The target is a helix-turn-helix domain-containing protein from Oenococcus oeni, and the sequence used may represent only one domain of it. The site spans helices and adjoining loops, mixing basic and polar side chains with a few hydrophobic ones.

Target sequence: MENKPNIAKNIREIRIKEDLTQEKLAELSGLSINFVSRLERSNNQNVSINKLEAIASALKVDIWRLLKSNDSEINKKEFPLHTKILFDKLSEFDPERSDRISKTILSLLEELELKQK

The binder is an antibody Fv, which starts as: VH: QVQLKESGPGLVAPSQSLSITCTVSGFSVDEYDFNWVRQPPEKGLEWLGMIYAENSLNYNSALKSRLSITKDNSKSQVFLKMNSLQTDDTARYYCAMGTDFFILDYWGQGTLVTVSA VL: NIMMTQSPSSLAVSAGEKVTMSCKSSQSVLDSDDGRNYLAWYQQKPGQSPKLLIYWGSTRASGVPDRFTGSGSGTDFTLTINSVQTEDLAVYYCHQDLDPQTFGGGTKLEIK

In silico complex, binder last:
């Protein structure tokens, strides 16, 4: 529900960025034009993994780009200033380094939680 | 109130081109998909093709090389062009649309096109 | 393309009788992703444009009388009229839209 991927929106945004029509995406993915059109306009994200993989391949992205949650903007409005600054700084590192730093921060927070008890 | 009205040339010589206009009221041609269907005298319905709300196209594969569907949003019109007419292209030509996927719950009255030498 | 075969090609019945007509597709019209049959039935009375009767295989369109019933799934579909009225004189077409769209050849219903 919350942070649920919007497959339709992700496909549409990437397709438009690549300057592709729905007809061309259907051709490249081996799917019907009707399927692509319904998928991009559907409120129901019920799509087989094989079809998502075909679309991801046609768009030249990893399948995870289609599954990405688009709700991160909503959560930013609810955070204090310095929480937002920390998130922005963590986002400046490459993914592996950002994850290692984040794990270290989480370990520190766990220690602080134990001390409190 | 949704209304679809076809207008066409009536009589066309063989090997010439057919142009038919569907004039739409009650719905925006940018928000819905529009279909062309024909019916030869005393025969059944044959789907010709469609234009999606976002302008992608889908054609009957047997006729694709001869068909062109376009629209003009400012005039609320959808157009069918068919090249290289033969006498077996004589039919009543309909435009049709639906407010939901795949269904065709609004039809024009159709326009008769006769292809005769 | 998915071929749609309707049978019988025509039939004649008396008012009040039950009518059953068949539509068979050359391959399944059930979409595995949304679980729906992309099959519709249209009624075309003499001199009129087609009118939607049934969609999703069995759902009646708005304003369609209860005597019209759609059934079946996958490749085999049936339209049933439980008690035929004189105004039901028409040709009935099945239609699929799994891309590209195709219509069946029609079943002509006459009232004796």
């Amino acid at each position: 529900m919350e942070n649920k991927p919007n497959i339709a929106k992700n496909i549409r945004e990437i397709r438009i960025k690549e300057d592709l029509t729905q007809e061309k995406l259907a051709e490249l993915s081996g799917l019907s034009i009707n399927f692509v059109s319904r998928l991009e306009r559907s409120n129901n994200q019920n799509v087989s993994i094989n079809k998502l993989e075909a679309i991801a391949s046609a768009l030249k992205v990893d399948i995870w780009r289609l599954l990405k949650s688009n709700d991160s903007e909503i959560n930013k409005k609810e955070f204090p200033l310095h929480t937002k600054i920390l998130f922005d700084k963590l986002s400046e590192f490459d993914p592996e380094r950002s994850d290692r730093i984040s794990k270290t921060i989480l370990s520190l927070l766990e220690e602080l939680e134990l001390k409190q008890k | 109130q949704v209304q679809l009205k076809e207008s066409g040339p009536g009589l066309v010589a063989p090997s010439q081109s057919l142009s038919i206009t569907c004039t739409v009221s009650g719905f925006s041609v940018d928000e819905y998909d529009f279909n062309w269907v024909r019916q030869p005298p005393e025969k059944g319905l044959e789907w010709l093709g469609m234009i999606y709300a976002e302008n992608s196209l889908n054609y009957n594969s047997a006729l694709k090389s001869r068909l062109s569907i376009t629209k003009d949003n400012s005039k609320s019109q959808v157009f069918l062009k068919m090249n290289s007419l033969q006498t077996d292209d004589t039919a009543r030509y309909y435009c049709a649309m639906g407010t939901d996927f795949f269904i065709l719950d609004y039809w024009g009255q159709g326009t008769l096109v006769t292809v005769s030498a | 393309n998915i071929m749609m075969t309707q049978s019988p090609s025509s039939l004649a019945v008396s008012a009040g009788e039950k009518v059953t007509m068949s539509c068979k597709s050359s391959q399944s019209v059930l979409d595995s992703d949304d679980g729906r049959n992309y099959l519709a039935w249209y009624q075309q009375k003499p001199g009129q444009s087609p009118k939607l009767l049934i969609y999703w295989g069995s759902t009646r369109a708005s304003g369609v009388p209860d005597r019209f019933t759609g059934s079946g799934s996958g490749t085999d579909f049936t339209l049933t009229i439980n008690s035929v009225q004189t105004e039901d004189l028409a040709v009935y077409y099945c239609h699929q839209d799994l891309d590209p769209q195709t219509f069946g050849g029609g079943t002509k219903l006459e009232i004796k």

Residues are numbered sequentially along each chain, without an antibody numbering scheme. Binder residues carry the label VH or VL, and unlabelled residues belong to the target. All structures and binding effects described here are predicted by computation, and none has been measured. Each trial modifies the best design so far, called the template, and is compared with it.

In the starting model, VH Tyr52 lies against Ile33, Asn34 and Ser37, while VH Phe101 covers Arg38 and Arg41. Salt bridges join VH Asp33 to Arg41, VL Asp31 to Arg38, and VL Asp33 to Lys51.

In the first trial, VH D33E and VL D34S together are expected to weaken the complex. VH Asp33, in CDR-H1, pairs with Arg41, whereas VL Asp34, in CDR-L1, only grazes Asn46. Glutamate keeps the charge but carries it farther out, which may spoil the salt bridge. The variant cannot be placed reliably on the target, however, and the two effects cannot be separated.

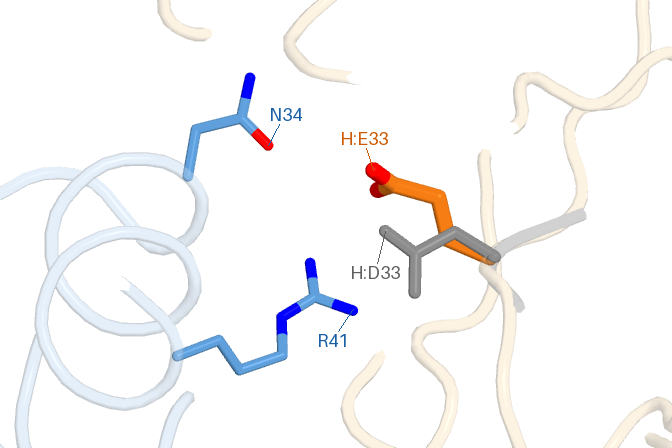
VH D33E overlaid on the template's pose near Asn34 and Arg41, with the old side chain gray, the new one orange and target residues blue, as in all close-ups. In every panel, a dashed line is a polar contact in that particular model; some don't hold up in repeat predictions, and the text doesn't count them.

The variant carrying VH D33G and VL L98W is predicted to be a weaker binder than the template. Glycine removes the carboxylate facing Arg41, and tryptophan adds bulk in CDR-L3 where leucine only brushes Ser32 and Arg38. No dependable pose emerges, and either change could be responsible.

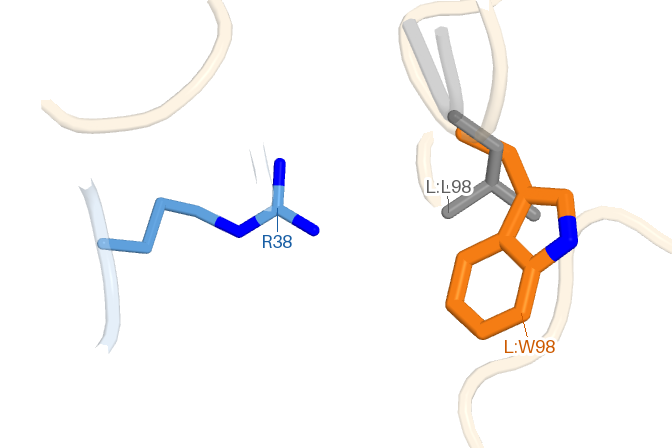
VL L98W overlaid on the template's pose, beside Arg38.

Combining VH D33W with VH S56H hurts predicted binding. A large neutral ring replaces the partner of Arg41, and histidine replaces a CDR-H2 serine at the fringe of Thr21, Gln22 and Glu23. The binding mode is again uncertain. All three losing pairs replace VH Asp33, which suggests that its short acidic side chain matters, although no trial isolates it.

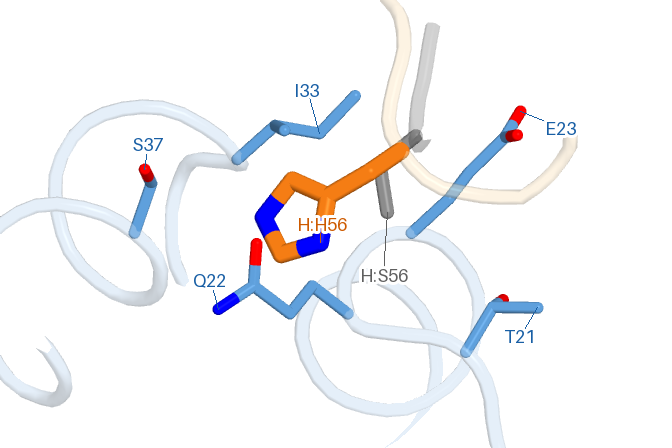
VH S56H overlaid on the template's pose, with Thr21, Gln22, Glu23, Ile33 and Ser37.

The next trial, VH L57F, is expected to weaken the complex. The CDR-H2 leucine makes only glancing contact with Glu23 and Ile33. A rigid aromatic ring may fit poorly at this partly acidic edge, but the variant has no reliable pose to confirm it.

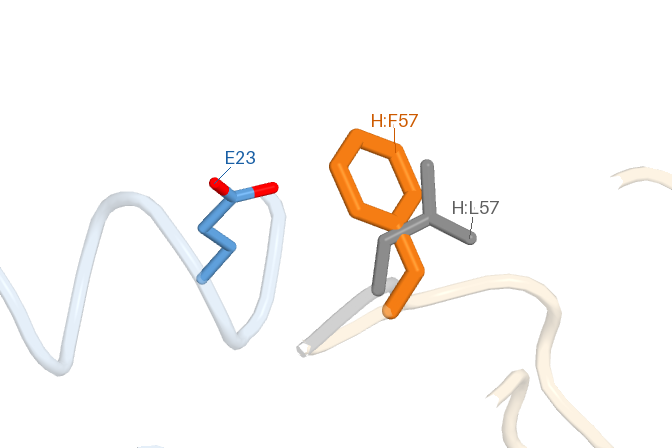
VH L57F overlaid on the template's pose, beside Glu23.

Built from the same template, VH F101N is the weaker binder in the prediction. The CDR-H3 phenylalanine rests against Arg38 and Arg41, whose flat charged groups and aliphatic stems suit an aromatic neighbour. Asparagine probably offers too little surface to replace it, and the model settles on no clear arrangement.

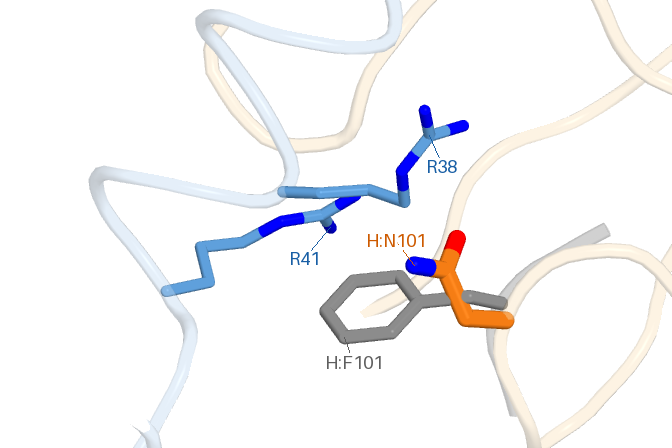
VH F101N overlaid on the template's pose, with Arg38 and Arg41.

The VH E54D change is roughly neutral for predicted binding, and the template is kept. VH Glu54, in CDR-H2, lies against Gln22 and hydrogen-bonds to it, but also sits near the like charge of Glu40. Shortening it could trade some contact for less repulsion, though the variant's placement is too uncertain to tell.

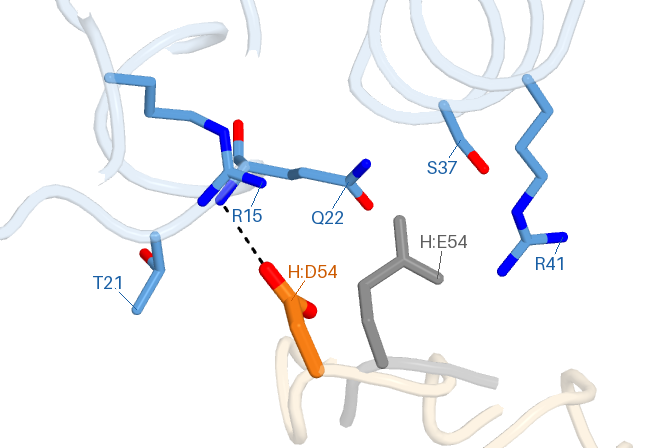
VH E54D, with Arg15, Thr21, Gln22, Ser37 and Arg41.

VH F101R is expected to loosen the complex. It puts a positive charge where the ring met Arg38 and Arg41, so repulsion is plausible, although no trustworthy pose is obtained. Since asparagine also loses here, the simplest common explanation is removal of the aromatic surface.

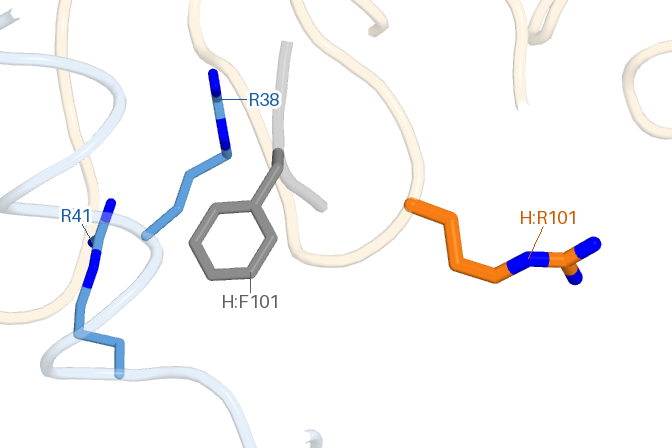
VH F101R overlaid on the template's pose, with Arg38 and Arg41.

The VL G35N variant is predicted to bind more weakly than the template. This CDR-L1 glycine has no consistent contact with the target and the variant has no clear pose, so contacts do not explain the result. The loop may need backbone angles that glycine adopts most easily.

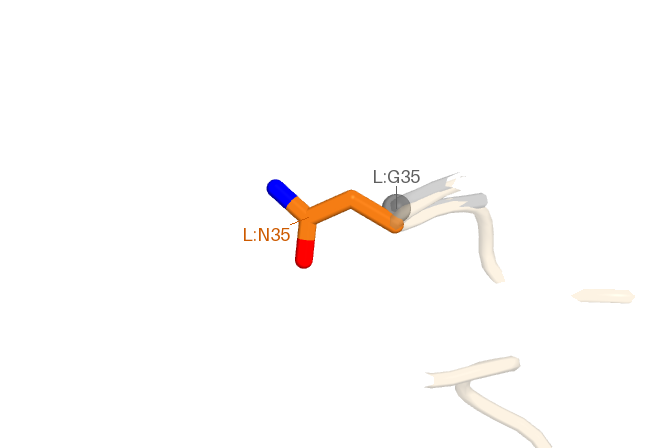
VL G35N overlaid on the template's pose, with no target residue close enough to be drawn.

Together, VL D31E and VL L98Y greatly help predicted binding, and this variant becomes the template. VL Asp31 formed a salt bridge with Arg38, whereas the longer glutamate lies against Phe35 and pairs with Lys51. VL Tyr98 remains peripheral, lightly touching Asn34 as well as Ser32 and Arg38. Elsewhere, VH Ser56 gains a hydrogen bond to the backbone of Glu23. The extra reach of glutamate is an appealing explanation, but the gain can be assigned only to the pair.

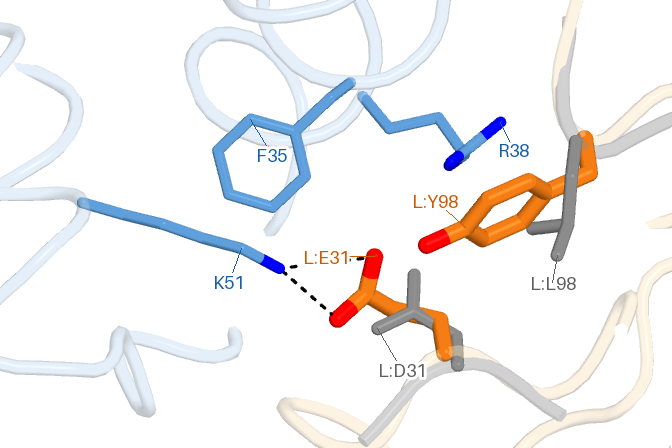
VL D31E and VL L98Y, with Phe35, Arg38 and Lys51.

On this template, VL Y38R is expected to weaken the complex severely. The CDR-L1 tyrosine rests against the target's Arg38, and the variant loses any well-defined pose. As in CDR-H3, exchanging a ring for a positive charge beside an arginine probably both removes packing and adds repulsion.

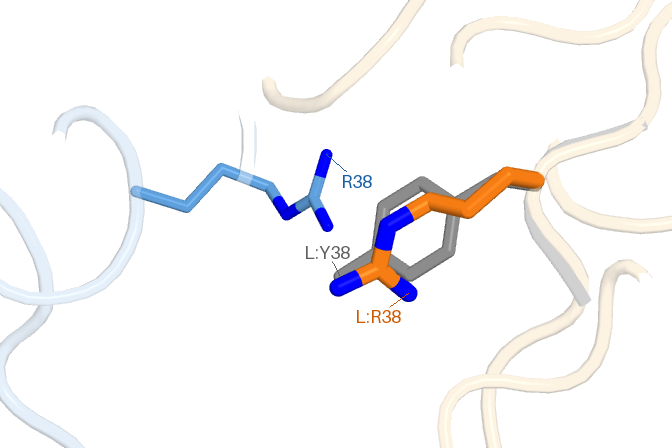
VL Y38R overlaid on the template's pose, beside the target's Arg38.

The VH Y52S variant is modelled as a much weaker binder. This CDR-H2 tyrosine covers Ile33 and Ser37 and hydrogen-bonds to Asn34. Serine retains a hydroxyl but presumably cannot span the same distance or shield the hydrophobic isoleucine. No reliable binding mode is found for it.

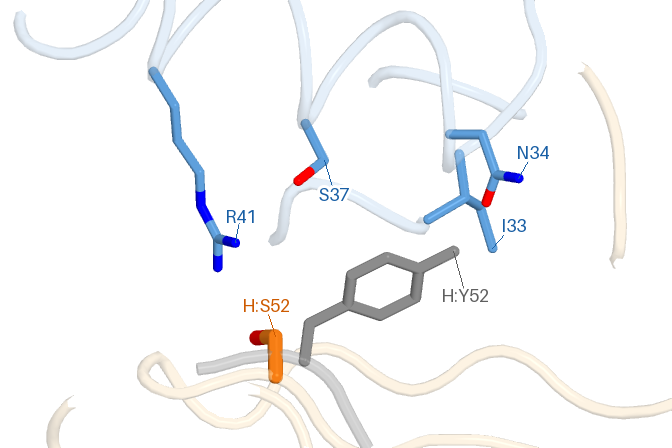
VH Y52S, with Ile33, Asn34, Ser37 and Arg41.

The VL D97N change helps predicted binding and is carried into the template. The CDR-L3 aspartate made backbone hydrogen bonds with Asn34 and Arg38, and asparagine keeps only the one with Asn34. The gains appear elsewhere: VL Glu31 adds a salt bridge to Arg38, and VH Leu57 forms a backbone hydrogen bond with Glu23. Removing a nearby negative charge may free Arg38 to pair with the glutamate, while the similarly sized amide preserves the loop's shape.

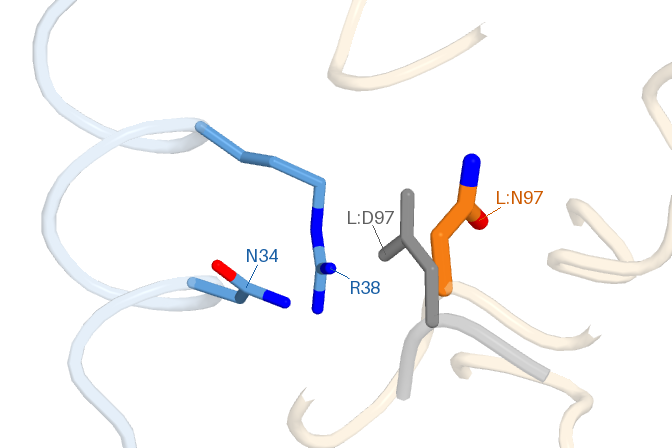
VL D97N, with Asn34 and Arg38.

VL D34L is expected to weaken the complex greatly. The aspartate has no lasting target contact in the template, whereas leucine settles against Arg38 and Asn44. VL Asn97 gains a hydrogen bond to Asn34, but VL Pro100 loses its backbone bond to that residue. These contacts hardly account for so large a loss. The aspartate may support the shape of CDR-L1 or its attraction to this basic surface, which would also fit the earlier losing pair containing VL D34S.

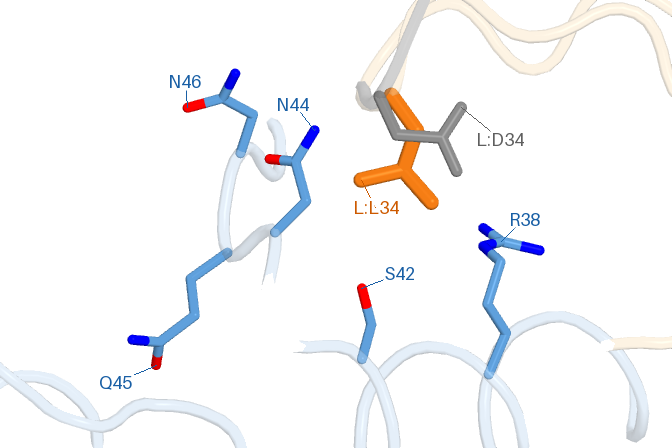
VL D34L, with Arg38, Ser42, Asn44, Gln45 and Asn46.

The VH E54L variant is a weaker predicted binder than the template. Glutamate lies against Gln22 and hydrogen-bonds to its backbone. Leucine keeps the packing and extends it to Arg12, but gives up the hydrogen bond and the charge. Hydrophobic contact seems a poor substitute for a carboxylate in these polar surroundings.

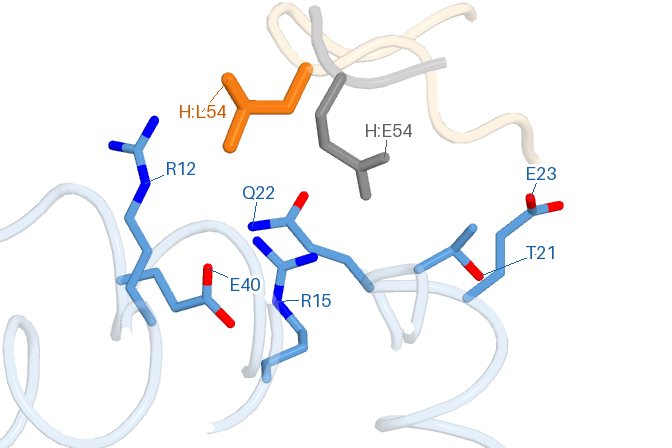
VH E54L, with Arg12, Arg15, Thr21, Gln22, Glu23 and Glu40.

Introducing VH L57M with VL Y98S hurts predicted binding. VH Met57 only skims Glu23 and Ile33, without the backbone bond that leucine made to Glu23. VL Ser98 gains a backbone hydrogen bond with Asn34, and VH Glu54 gains a salt bridge with Arg15. Against this, VL Glu31 leaves Phe35, VL Asp33 loses its bond to the Ser48 backbone, and VL Pro100 loses its bond to Asn34. The scattered losses suggest a shift across the interface, which neither change can be shown to cause alone.

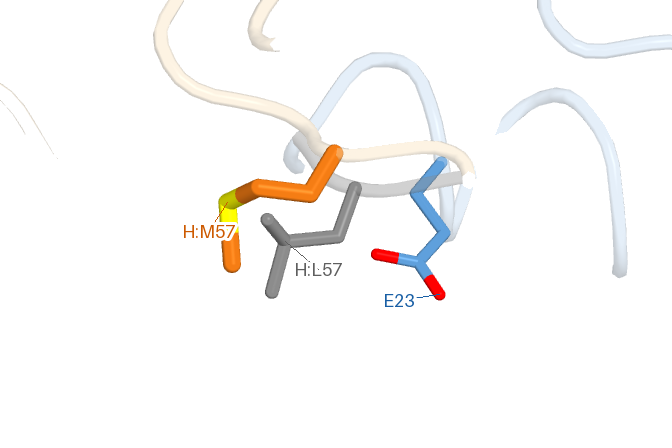
VH L57M, beside Glu23.

Applied to the current template, VH E54D is expected to strengthen the complex, and it is retained. Aspartate preserves both the packing against Gln22 and the hydrogen bond to its backbone, and adds a salt bridge with Arg15. VL Tyr98 also gains a backbone hydrogen bond with Arg38. The same change was neutral in the starting design, so its value appears to depend on the VL changes made since, perhaps because they position CDR-H2 where a shorter acid can serve both partners.

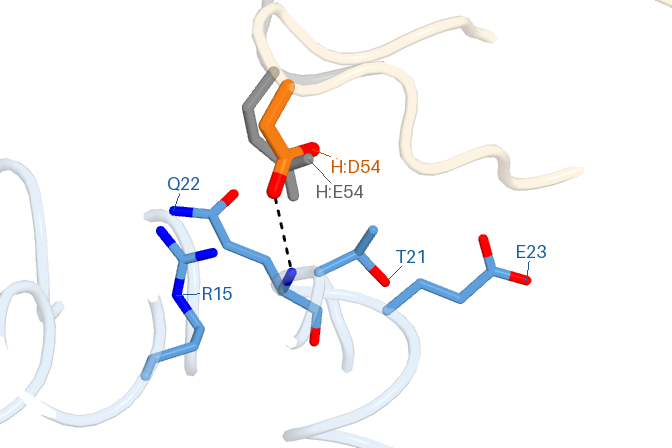
VH E54D, with Arg15, Thr21, Gln22 and Glu23.

The best design overall carries VH E54D with VL D31E, VL D97N and VL L98Y. It is predicted to bind far better than the starting design, although its modelled interface is only moderately certain.

Final sequence: VH: QVQLKESGPGLVAPSQSLSITCTVSGFSVDEYDFNWVRQPPEKGLEWLGMIYADNSLNYNSALKSRLSITKDNSKSQVFLKMNSLQTDDTARYYCAMGTDFFILDYWGQGTLVTVSA VL: NIMMTQSPSSLAVSAGEKVTMSCKSSQSVLESDDGRNYLAWYQQKPGQSPKLLIYWGSTRASGVPDRFTGSGSGTDFTLTINSVQTEDLAVYYCHQNYDPQTFGGGTKLEIK

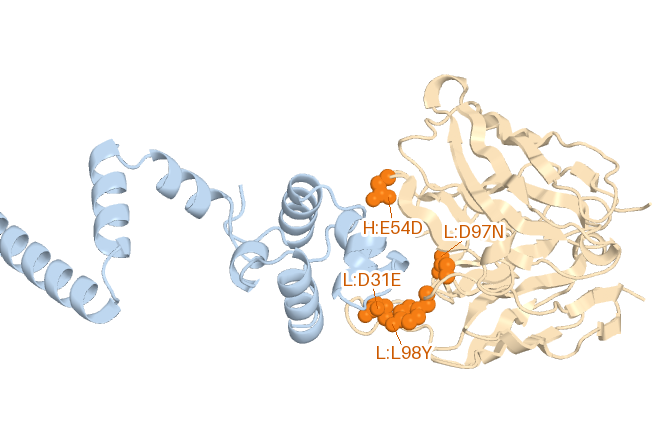
The final complex, with the target pale blue, the binder pale orange and side chains that differ from the start shown as orange spheres.

For this target, the predictions favor acidic side chains of suitable length opposite the basic residues. VH Asp33 meets Arg41, VH Asp54 meets Arg15, VL Glu31 bridges Arg38 and Lys51 while lying against Phe35, and VL Asp33 also pairs with Lys51. More negative charge is not always preferred, since neutral VL Asn97 does better than aspartate.

They also favor aromatic rings over the centre of the site. VH Tyr52 covers Ile33 and Ser37, while VL Tyr38 and VL Tyr98 rest against Arg38. VH Phe101 resists both replacements tried, although in the final model it is the adjacent VH Phe102 that covers Ser37, Arg38 and Arg41. Backbone hydrogen bonds complete the interface, linking CDR-H2 to Gln22 and Glu23, and CDR-L3 to Asn34.

The predictions disfavor positive charges beside Arg38 and Arg41, small polar replacements for the central rings, and leucine in place of the acids at VH 54 and VL 34. They also favor keeping VH Leu57, VL Asp34 and VL Gly35, whose side chains, where present, do little directly at the target but whose replacement is expected to cost binding.